Interviewer: How does a small protein grip a mostly helical surface where greasy side chains lie among polar and charged ones? That is the problem posed by this response regulatory domain-containing protein from Acidobacteriota, and our starting point is a 70-residue minibinder.

The target sequence is MPPRKTSRSPRPLILVIDENEQNRVMLRFYLTKEYYDVVEALTSQEAFQKAMEMPPDLVMIDLNNPHLSGVLTAQRLRSIQGMSHVPIIAYAGPDSQACRDAVLASGCDAYVIKPVNPSVMMNVIKSQLHRRSTGVLPSSDVTQLIFAAK

The starting binder is MPAKIILEERDPYPHKGNEYEILIAIVAREGEPLKAYFEVKRNGKKLASGERDTAREAFKSILAEIAKLQ

Modelled complex:
């Protein structure tokens, strides 16, 4: 039986996929204050490899970084065995109908508007992790979070 | 009315010694649901393209087209 690599108490593992160092520094600061473990990736290839080695409990993707193909990365991650249900939160900005449409079409579970408000981001993360721990559902909360990020 | 590209992403996709370029675009046409357009290229030459209802279906098509080329 392959252990989850979790002989220790499971802190949720968050994969942050973002080339922008300022975003990563800010996200790591707030995520570690909430006692999450953080793994960073700057590229989709790095994200894919890290997710295969240590599957995250949640993924955060910057959708409007020109060097990071967030939609393609999300689709690659979803194709990994056992990851079709891992919550994927997009963050992008500025808010527009085009941005909201792209998020909905990408298959991400939630959306947060840049600049990232830490309180909003942490609430979205907690909600998505709670959804994961209760099995599968609630799709209506995801829809509200996408629009509430305005 | 012409299609409007909402989002367009392209990446290198190396596979079994070949380097492909893959593309997904989310496309809006007024009064219609969003679609996902995809391309597979190699050495600048388009080998496959299509439209699907979702990015997930478009990405599956990218993978299937690359598998056929092997």
């Amino acid at each position: 039986m392959p252990p989850r690599k979790t002989s220790r108490s499971p802190r949720p593992l968050i994969l942050v996929i973002d080339e922008n160092e300022q975003n990563r520094v800010m996200l790591r600061f707030y995520l570690t204050k909430e006692y999450y473990d953080v793994v960073e990736a700057l590229t989709s290839q790095e994200a894919f490899q890290k997710a295969m080695e240590m599957p995250p409990d949640l993924v955060m993707i910057d959708l409007n970084n020109p060097h990071l193909s967030g939609v393609l990365t999300a689709q690659r991650l979803r194709s990994i065995q056992g990851m079709s249900h891992v919550p994927i939160i997009a963050y992008a900005g500025p808010d527009s109908q085009a941005c909201r449409d792209a998020v909905l079409a990408s298959g991400c579970d939630a959306y947060v508007i840049k600049p990232v408000n830490p309180s909003v981001m942490m609430n979205v993360i907690k909600s998505q992790l709670h959804r994961r721990s209760t099995g599968v559902l609630p799709s209506s909360d995801v829809t509200q979070l996408i629009f509430a990020a305005k | 009315m012409p299609a409007k590209i909402i989002l367009e992403e392209r990446d290198p996709y190396p596979h079994k010694g070949n380097e492909y370029e893959i593309l997904i675009a989310i496309v809006a046409r007024e009064g219609e649901p969003l679609k996902a357009y995809f391309e597979v290229k190699r050495n600048g030459k388009k080998l496959a393209s299509g439209e699907r209802d979702t990015a997930r279906e478009a990405f599956k098509s990218i993978l299937a087209e690359i598998a056929k080329l092997q």

Designer: Every structure and binding verdict here is computed, not measured. In the starting model, the binder presents two strands and a helix to the target, chiefly around target residues S69 to R76 and D101 to A105. Each step makes one or more swaps in the best binder so far, which we call the reference.

Interviewer: The first step pairs P12V with A55P. P12, on the first strand, grazes the target's R76, while A55, in the helix, brushes its V71, Q75 and A105. What happens to binding?

Designer: It is predicted to weaken, and the variant has no reliable docked position. Proline lacks a backbone NH and may disturb the helix's approach, but either swap could be responsible.

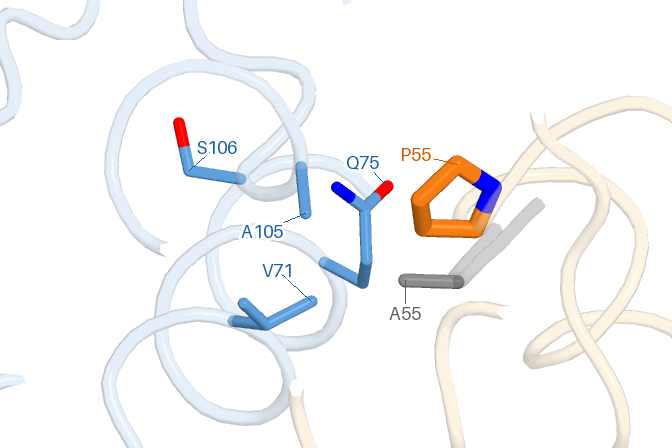
A55P near the target's V71, Q75, A105 and S106, with the old side chain gray, the new one orange and target residues blue. These views use one predicted model apiece and draw its polar contacts as dashes; only those that persist from model to model count as bonds in the text.

Interviewer: Y13, on the first strand, rests against the target's R76. Explain what Y13R does.

Designer: It badly impairs predicted binding, leaving no trustworthy pose. An aromatic ring is a good partner for arginine's flat, charged tip, whereas a second arginine would probably repel it.

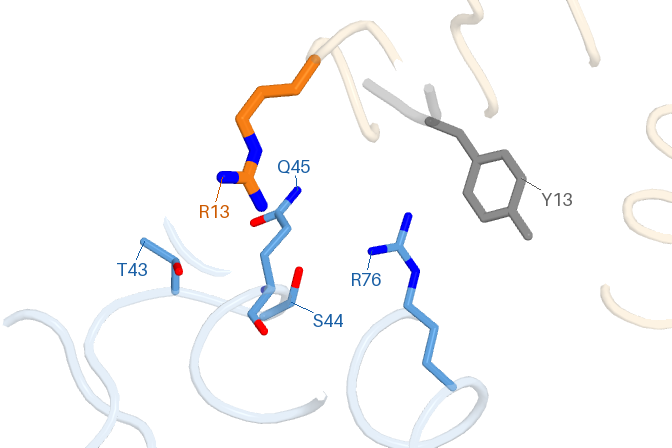
Y13R, with the variant laid onto the earlier design's pose, beside target residues T43, S44, Q45 and R76.

Interviewer: Y13Q puts a neutral amide in place of that same ring against R76. Does affinity go up or down?

Designer: Far down, in the prediction, again without a settled pose. Repulsion cannot explain this one, so losing the ring is the likelier cause of both results.

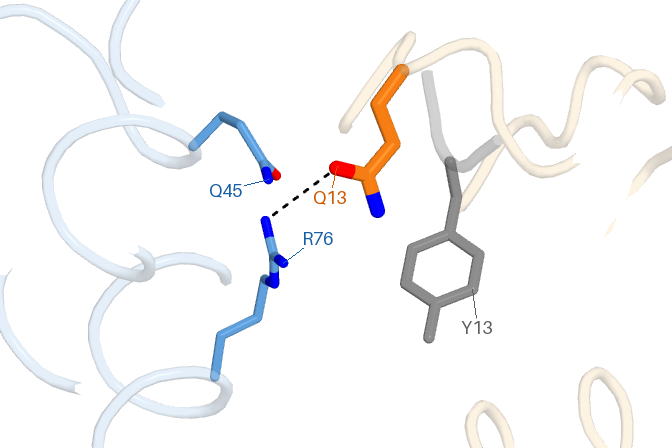
Y13Q beside the target's Q45 and R76.

Interviewer: Next come E9R and I22F. E9, on the first strand, lies against target residues S69 to L72 and hydrogen-bonds to the backbone of G70, V71 and L72. I22, on the second strand, touches L72. Is this bad news?

Designer: Yes, very bad news for modelled binding, and the complex is uncertain. Glutamate appears to cap the exposed NH groups at the start of a target helix, which arginine cannot do. The bulkier phenylalanine may also contribute.

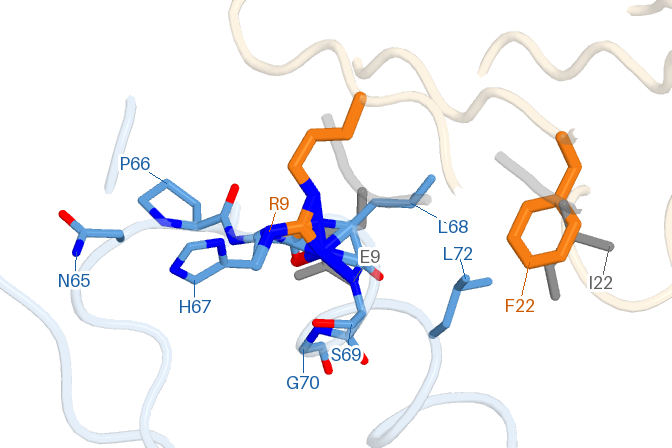
E9R and I22F with target residues N65 to G70 and L72.

Interviewer: E9P changes only that glutamate, with its bonds to the target backbone. Does the variant bind more tightly or more loosely than the reference?

Designer: More loosely, by prediction, with no dependable pose. Proline's side chain cannot accept those hydrogen bonds, and it may also distort the strand.

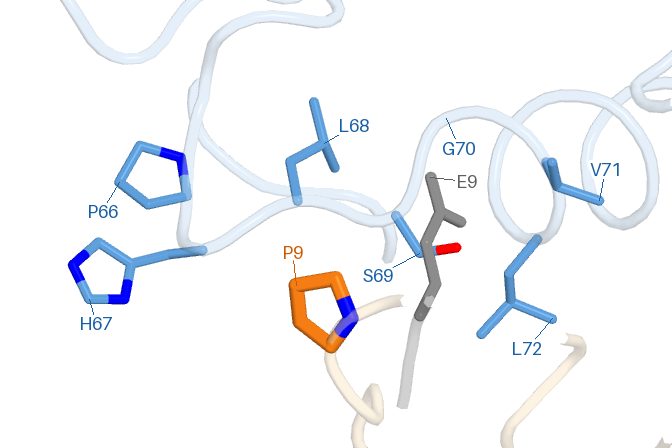
E9P beside target residues P66 to L72.

Interviewer: Now take I6L with A55G. I6, on the first strand, contacts the target's D101, and A55 only skims V71, Q75 and A105. Which binds more tightly, variant or reference?

Designer: The variant, in the model, so both swaps are carried forward. L6 settles on the target's A98 and A102, and G55 makes a backbone-to-backbone hydrogen bond with A105. The binder's I26 also gains contact with A102 and S106, and its L34 with A105. Removing a methyl may let the helix come closer, though the credit belongs to the pair.

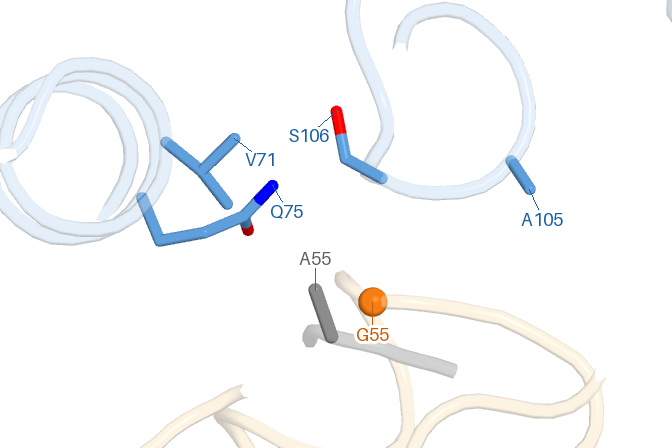
A55G near the target's V71, Q75, A105 and S106.

Interviewer: L34, in a loop, now leans on the target's D101 and A105. R56, in the helix, touches the target's R78 despite their like charges. What about L34P with R56P?

Designer: Predicted binding falls steeply, and no convincing pose emerges. Two prolines could strain the backbone in two places, and I cannot separate their effects.

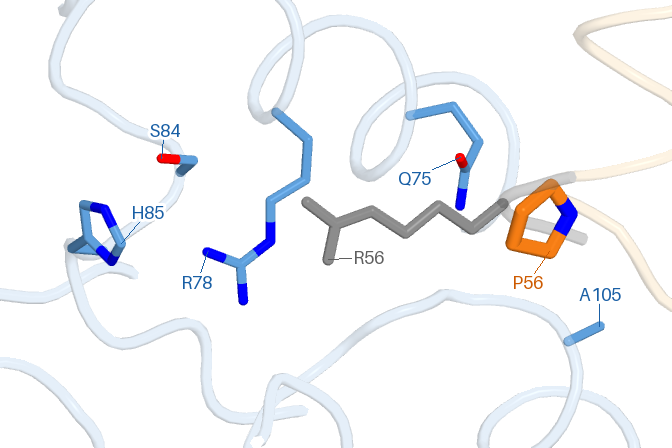
R56P with the target's Q75, R78, S84, H85 and A105.

Interviewer: I22 touches the target's L72, G55 bonds to A105, and F59, in the helix, covers L72, Q75 and R76. What do I22M, G55D and F59L do together?

Designer: They severely impair computed binding, and the placement becomes unreliable. Aspartate may crowd a close backbone contact, and leucine offers less surface than phenylalanine, but no single swap can be blamed.

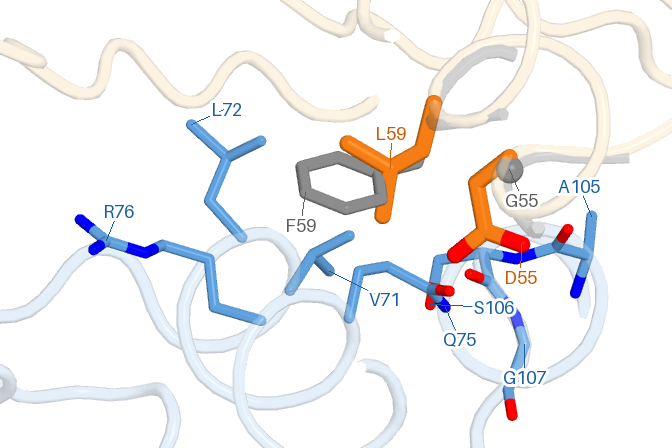
F59L and G55D, with the variant laid onto the earlier design's pose, near target residues V71, L72, Q75, R76 and A105 to G107.

Interviewer: L7, on the first strand, sits against the target's V71 and A102, and E9 still caps the helix. Do L7I and E9D push affinity up or down?

Designer: Down, the model says. I7 keeps the same partners, and D9 keeps the backbone hydrogen bonds but no longer nestles against the target's G70. Aspartate's shorter reach may fit less well, although it is not tested alone.

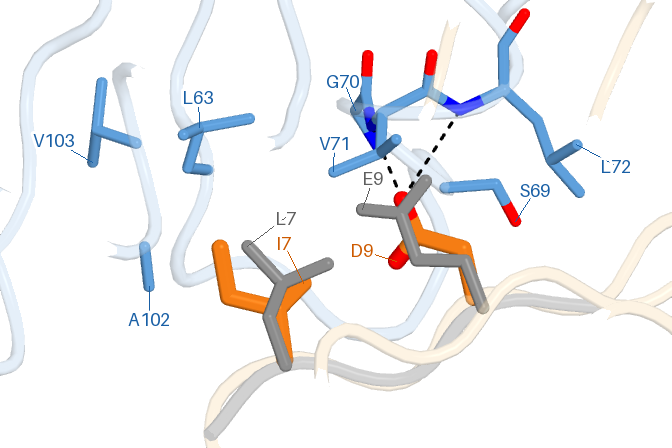
E9D and L7I with target residues L63, S69 to L72, A102 and V103.

Interviewer: Another step combines L6A, L7F and E9D. L6 touches the target's A98 and A102, L7 its V71 and A102, and E9 the start of the helix. Is that bad news?

Designer: Yes, the predicted loss is large. A6 hardly reaches A102, F7 retains only V71, and D9 again bonds to the backbone with less packing. The binder's D11 gains packing against S69, but thinner coverage of the target's alanines probably outweighs that.

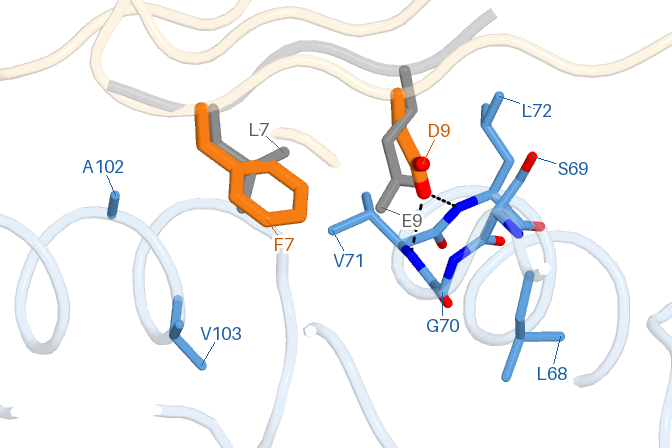
E9D and L7F with target residues L68 to L72, A102 and V103.

Interviewer: With L34 on the target's D101 and A105, and G55 bonded to A105, does L34V plus G55H bind more tightly or more loosely?

Designer: Much more loosely, as computed, with no credible pose. Histidine may be too large where the backbones meet, though valine's share is unknown.

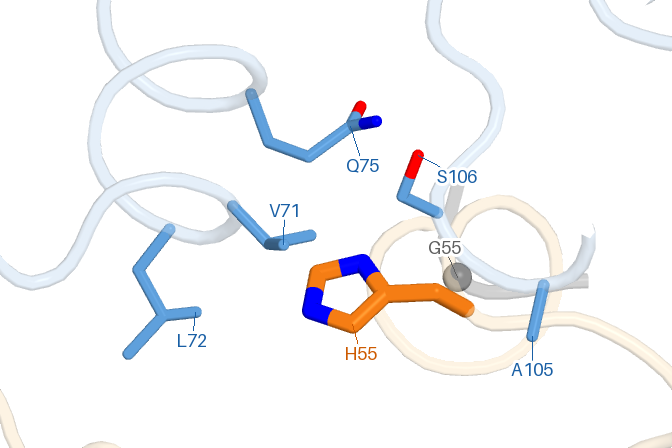
G55H near the target's V71, L72, Q75, A105 and S106.

Interviewer: L34A alone trims the leucine that touches D101 and A105. Which is tighter, variant or reference?

Designer: The variant is predicted to be, and it becomes the reference. A34 touches only D101. Elsewhere, the binder's L6 gains D101, D11 forms a salt bridge with R76, and R56 reaches Q75, while R10 loses its backbone bond to S69 and I26 leaves S106. The smaller side chain may let the binder reseat, since the local contacts alone don't explain the gain.

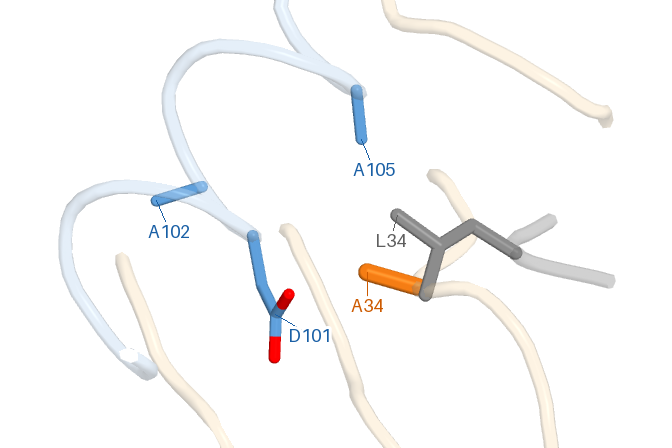
L34A beside the target's D101, A102 and A105.

Interviewer: I26, on the second strand, touches the target's A102 and A105, and D53, in a loop, grazes A105. R56 contacts Q75 and R78 and forms a salt bridge with D109. What follows from I26V, D53N and R56Q?

Designer: A sharp drop in predicted binding. V26 keeps both partners, N53 makes no lasting contact, and Q56 retains only Q75. The binder's L7 gains A102, but L6 loses it and Y13 leaves R76. Losing the salt bridge is one plausible cause among several.

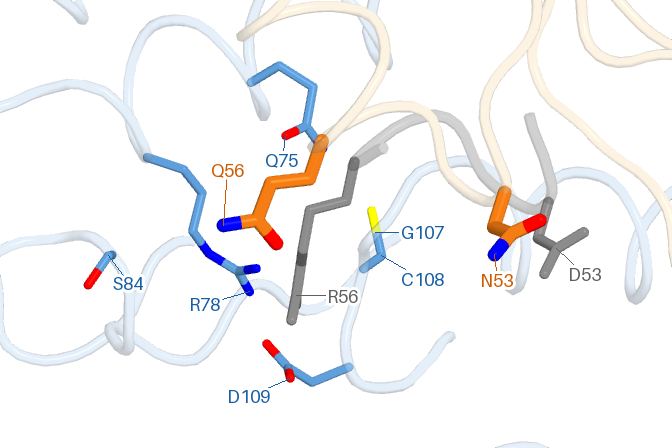
R56Q and D53N with target residues Q75, R78, S84 and G107 to D109.

Interviewer: L6 lies across the target's A98, D101 and A102. Explain what L6R does.

Designer: It greatly impairs modelled binding. R6 forms a salt bridge with D101 and touches Q97, but abandons both alanines. The binder's L7 shifts off V71 toward D101 and A102, E9 loses packing on G70, and D11 loses its hydrogen bond to S69. An exposed charge pair seems poor compensation for a displaced strand.

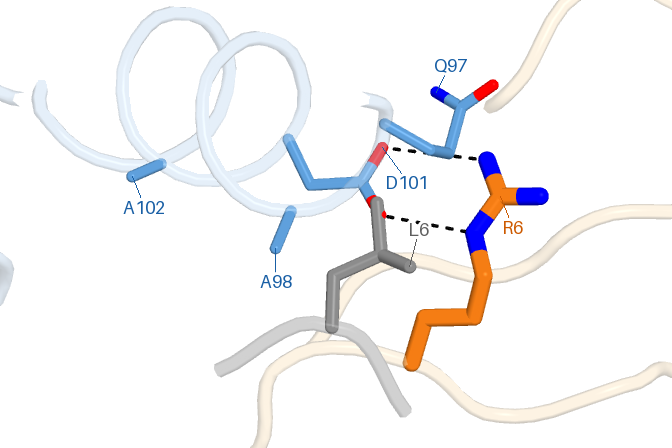
L6R beside the target's Q97, A98, D101 and A102.

Interviewer: A34 touches the target's D101, G55 bonds to A105, and R56 contacts Q75, R78 and D109. Do A34I, G55A and R56S send affinity up or down?

Designer: A long way down, by prediction. I34 still touches D101, and A55 keeps the backbone bond and adds S106. But S56 merely brushes Q75, and the binder's L6 and I26 both lose A102. The missing salt bridge, the added bulk or both may be responsible.

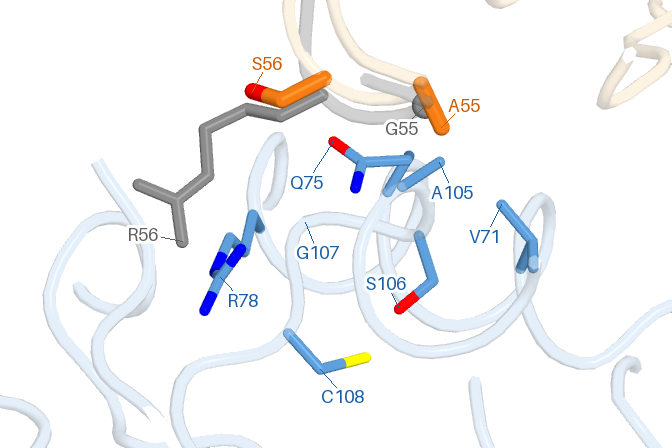
R56S and G55A with target residues V71, Q75, R78 and A105 to C108.

Interviewer: Consider L7I, D11M and T54N. L7 touches the target's V71. D11, on the same strand, hydrogen-bonds to S69, touches L72 and pairs with R76. T54, in a loop, skims L104, A105 and G107. Is this bad news?

Designer: No, it's good news for predicted binding, and all three enter the reference. I7 contacts V71 and A102, M11 lies against the target's F48, L72 and R76, and N54 rests on A105 and G107. The backbones of the binder's R10 and P12 gain hydrogen bonds to S69 and R76, respectively. Broader nonpolar packing may more than repay the lost salt bridge, but no swap is isolated.

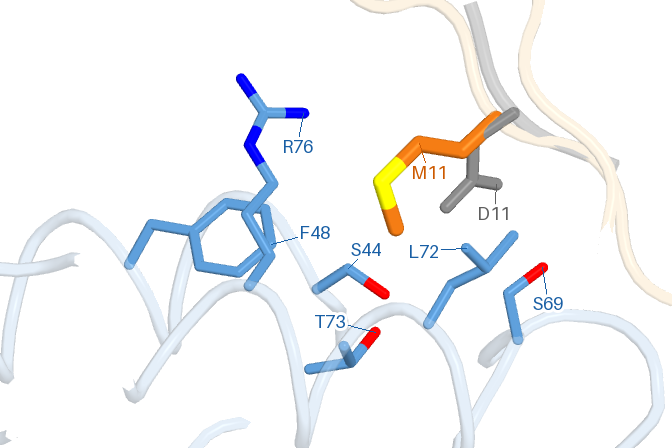
D11M with the target's S44, F48, S69, L72, T73 and R76.

Interviewer: P12 now has that bond to R76, while R56 touches Q75, sits near R78 and pairs with D109. Does P12V with R56E bind more tightly or more loosely?

Designer: Far more loosely, according to the model. V12 loses the bond and only grazes the target's Q45, and the binder's M11 leaves F48. E56 meets R78 but gives up Q75 and D109. Relieving the like-charge contact apparently cannot offset these losses.

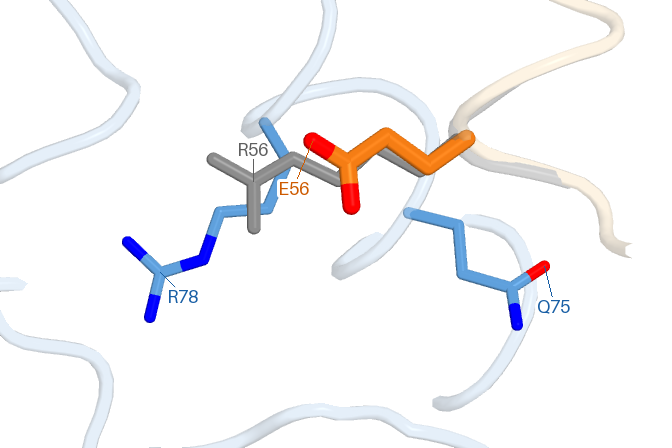
R56E, with the old binder laid onto the new pose, beside the target's Q75 and R78.

Interviewer: Which design comes out best overall?

Designer: The one carrying I6L, L7I, D11M, L34A, T54N and A55G. It is predicted to bind far better than the start, with a confidently modelled interface.

Its sequence is MPAKILIEERMPYPHKGNEYEILIAIVAREGEPAKAYFEVKRNGKKLASGERDNGREAFKSILAEIAKLQ

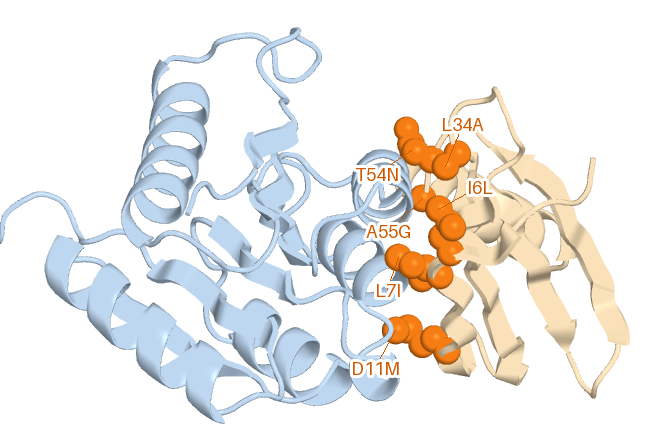
The whole final complex, with the target pale blue, the binder pale orange and side chains that differ from the start as orange spheres.

Interviewer: So what does this target want from a binder?

Designer: The predictions favor glutamate at binder position 9 to cap the target's G70 to L72 backbone, and tyrosine at 13 against R76. They favor nonpolar coverage, with L6, I7 and I26 over the target's alanines and V71, and M11, I22, I24 and F59 around its L72. Small residues suit the binder's close approaches, namely alanine at 34 and, less certainly, glycine at 55.

They also lean toward keeping the binder's P12 and its R56, which pairs with the target's D109, though those are only changed alongside other swaps. They argue against removing the ring at 13, shortening or replacing the acid at 9, adding bulk at 55, or trading the packing at 6 for a salt bridge.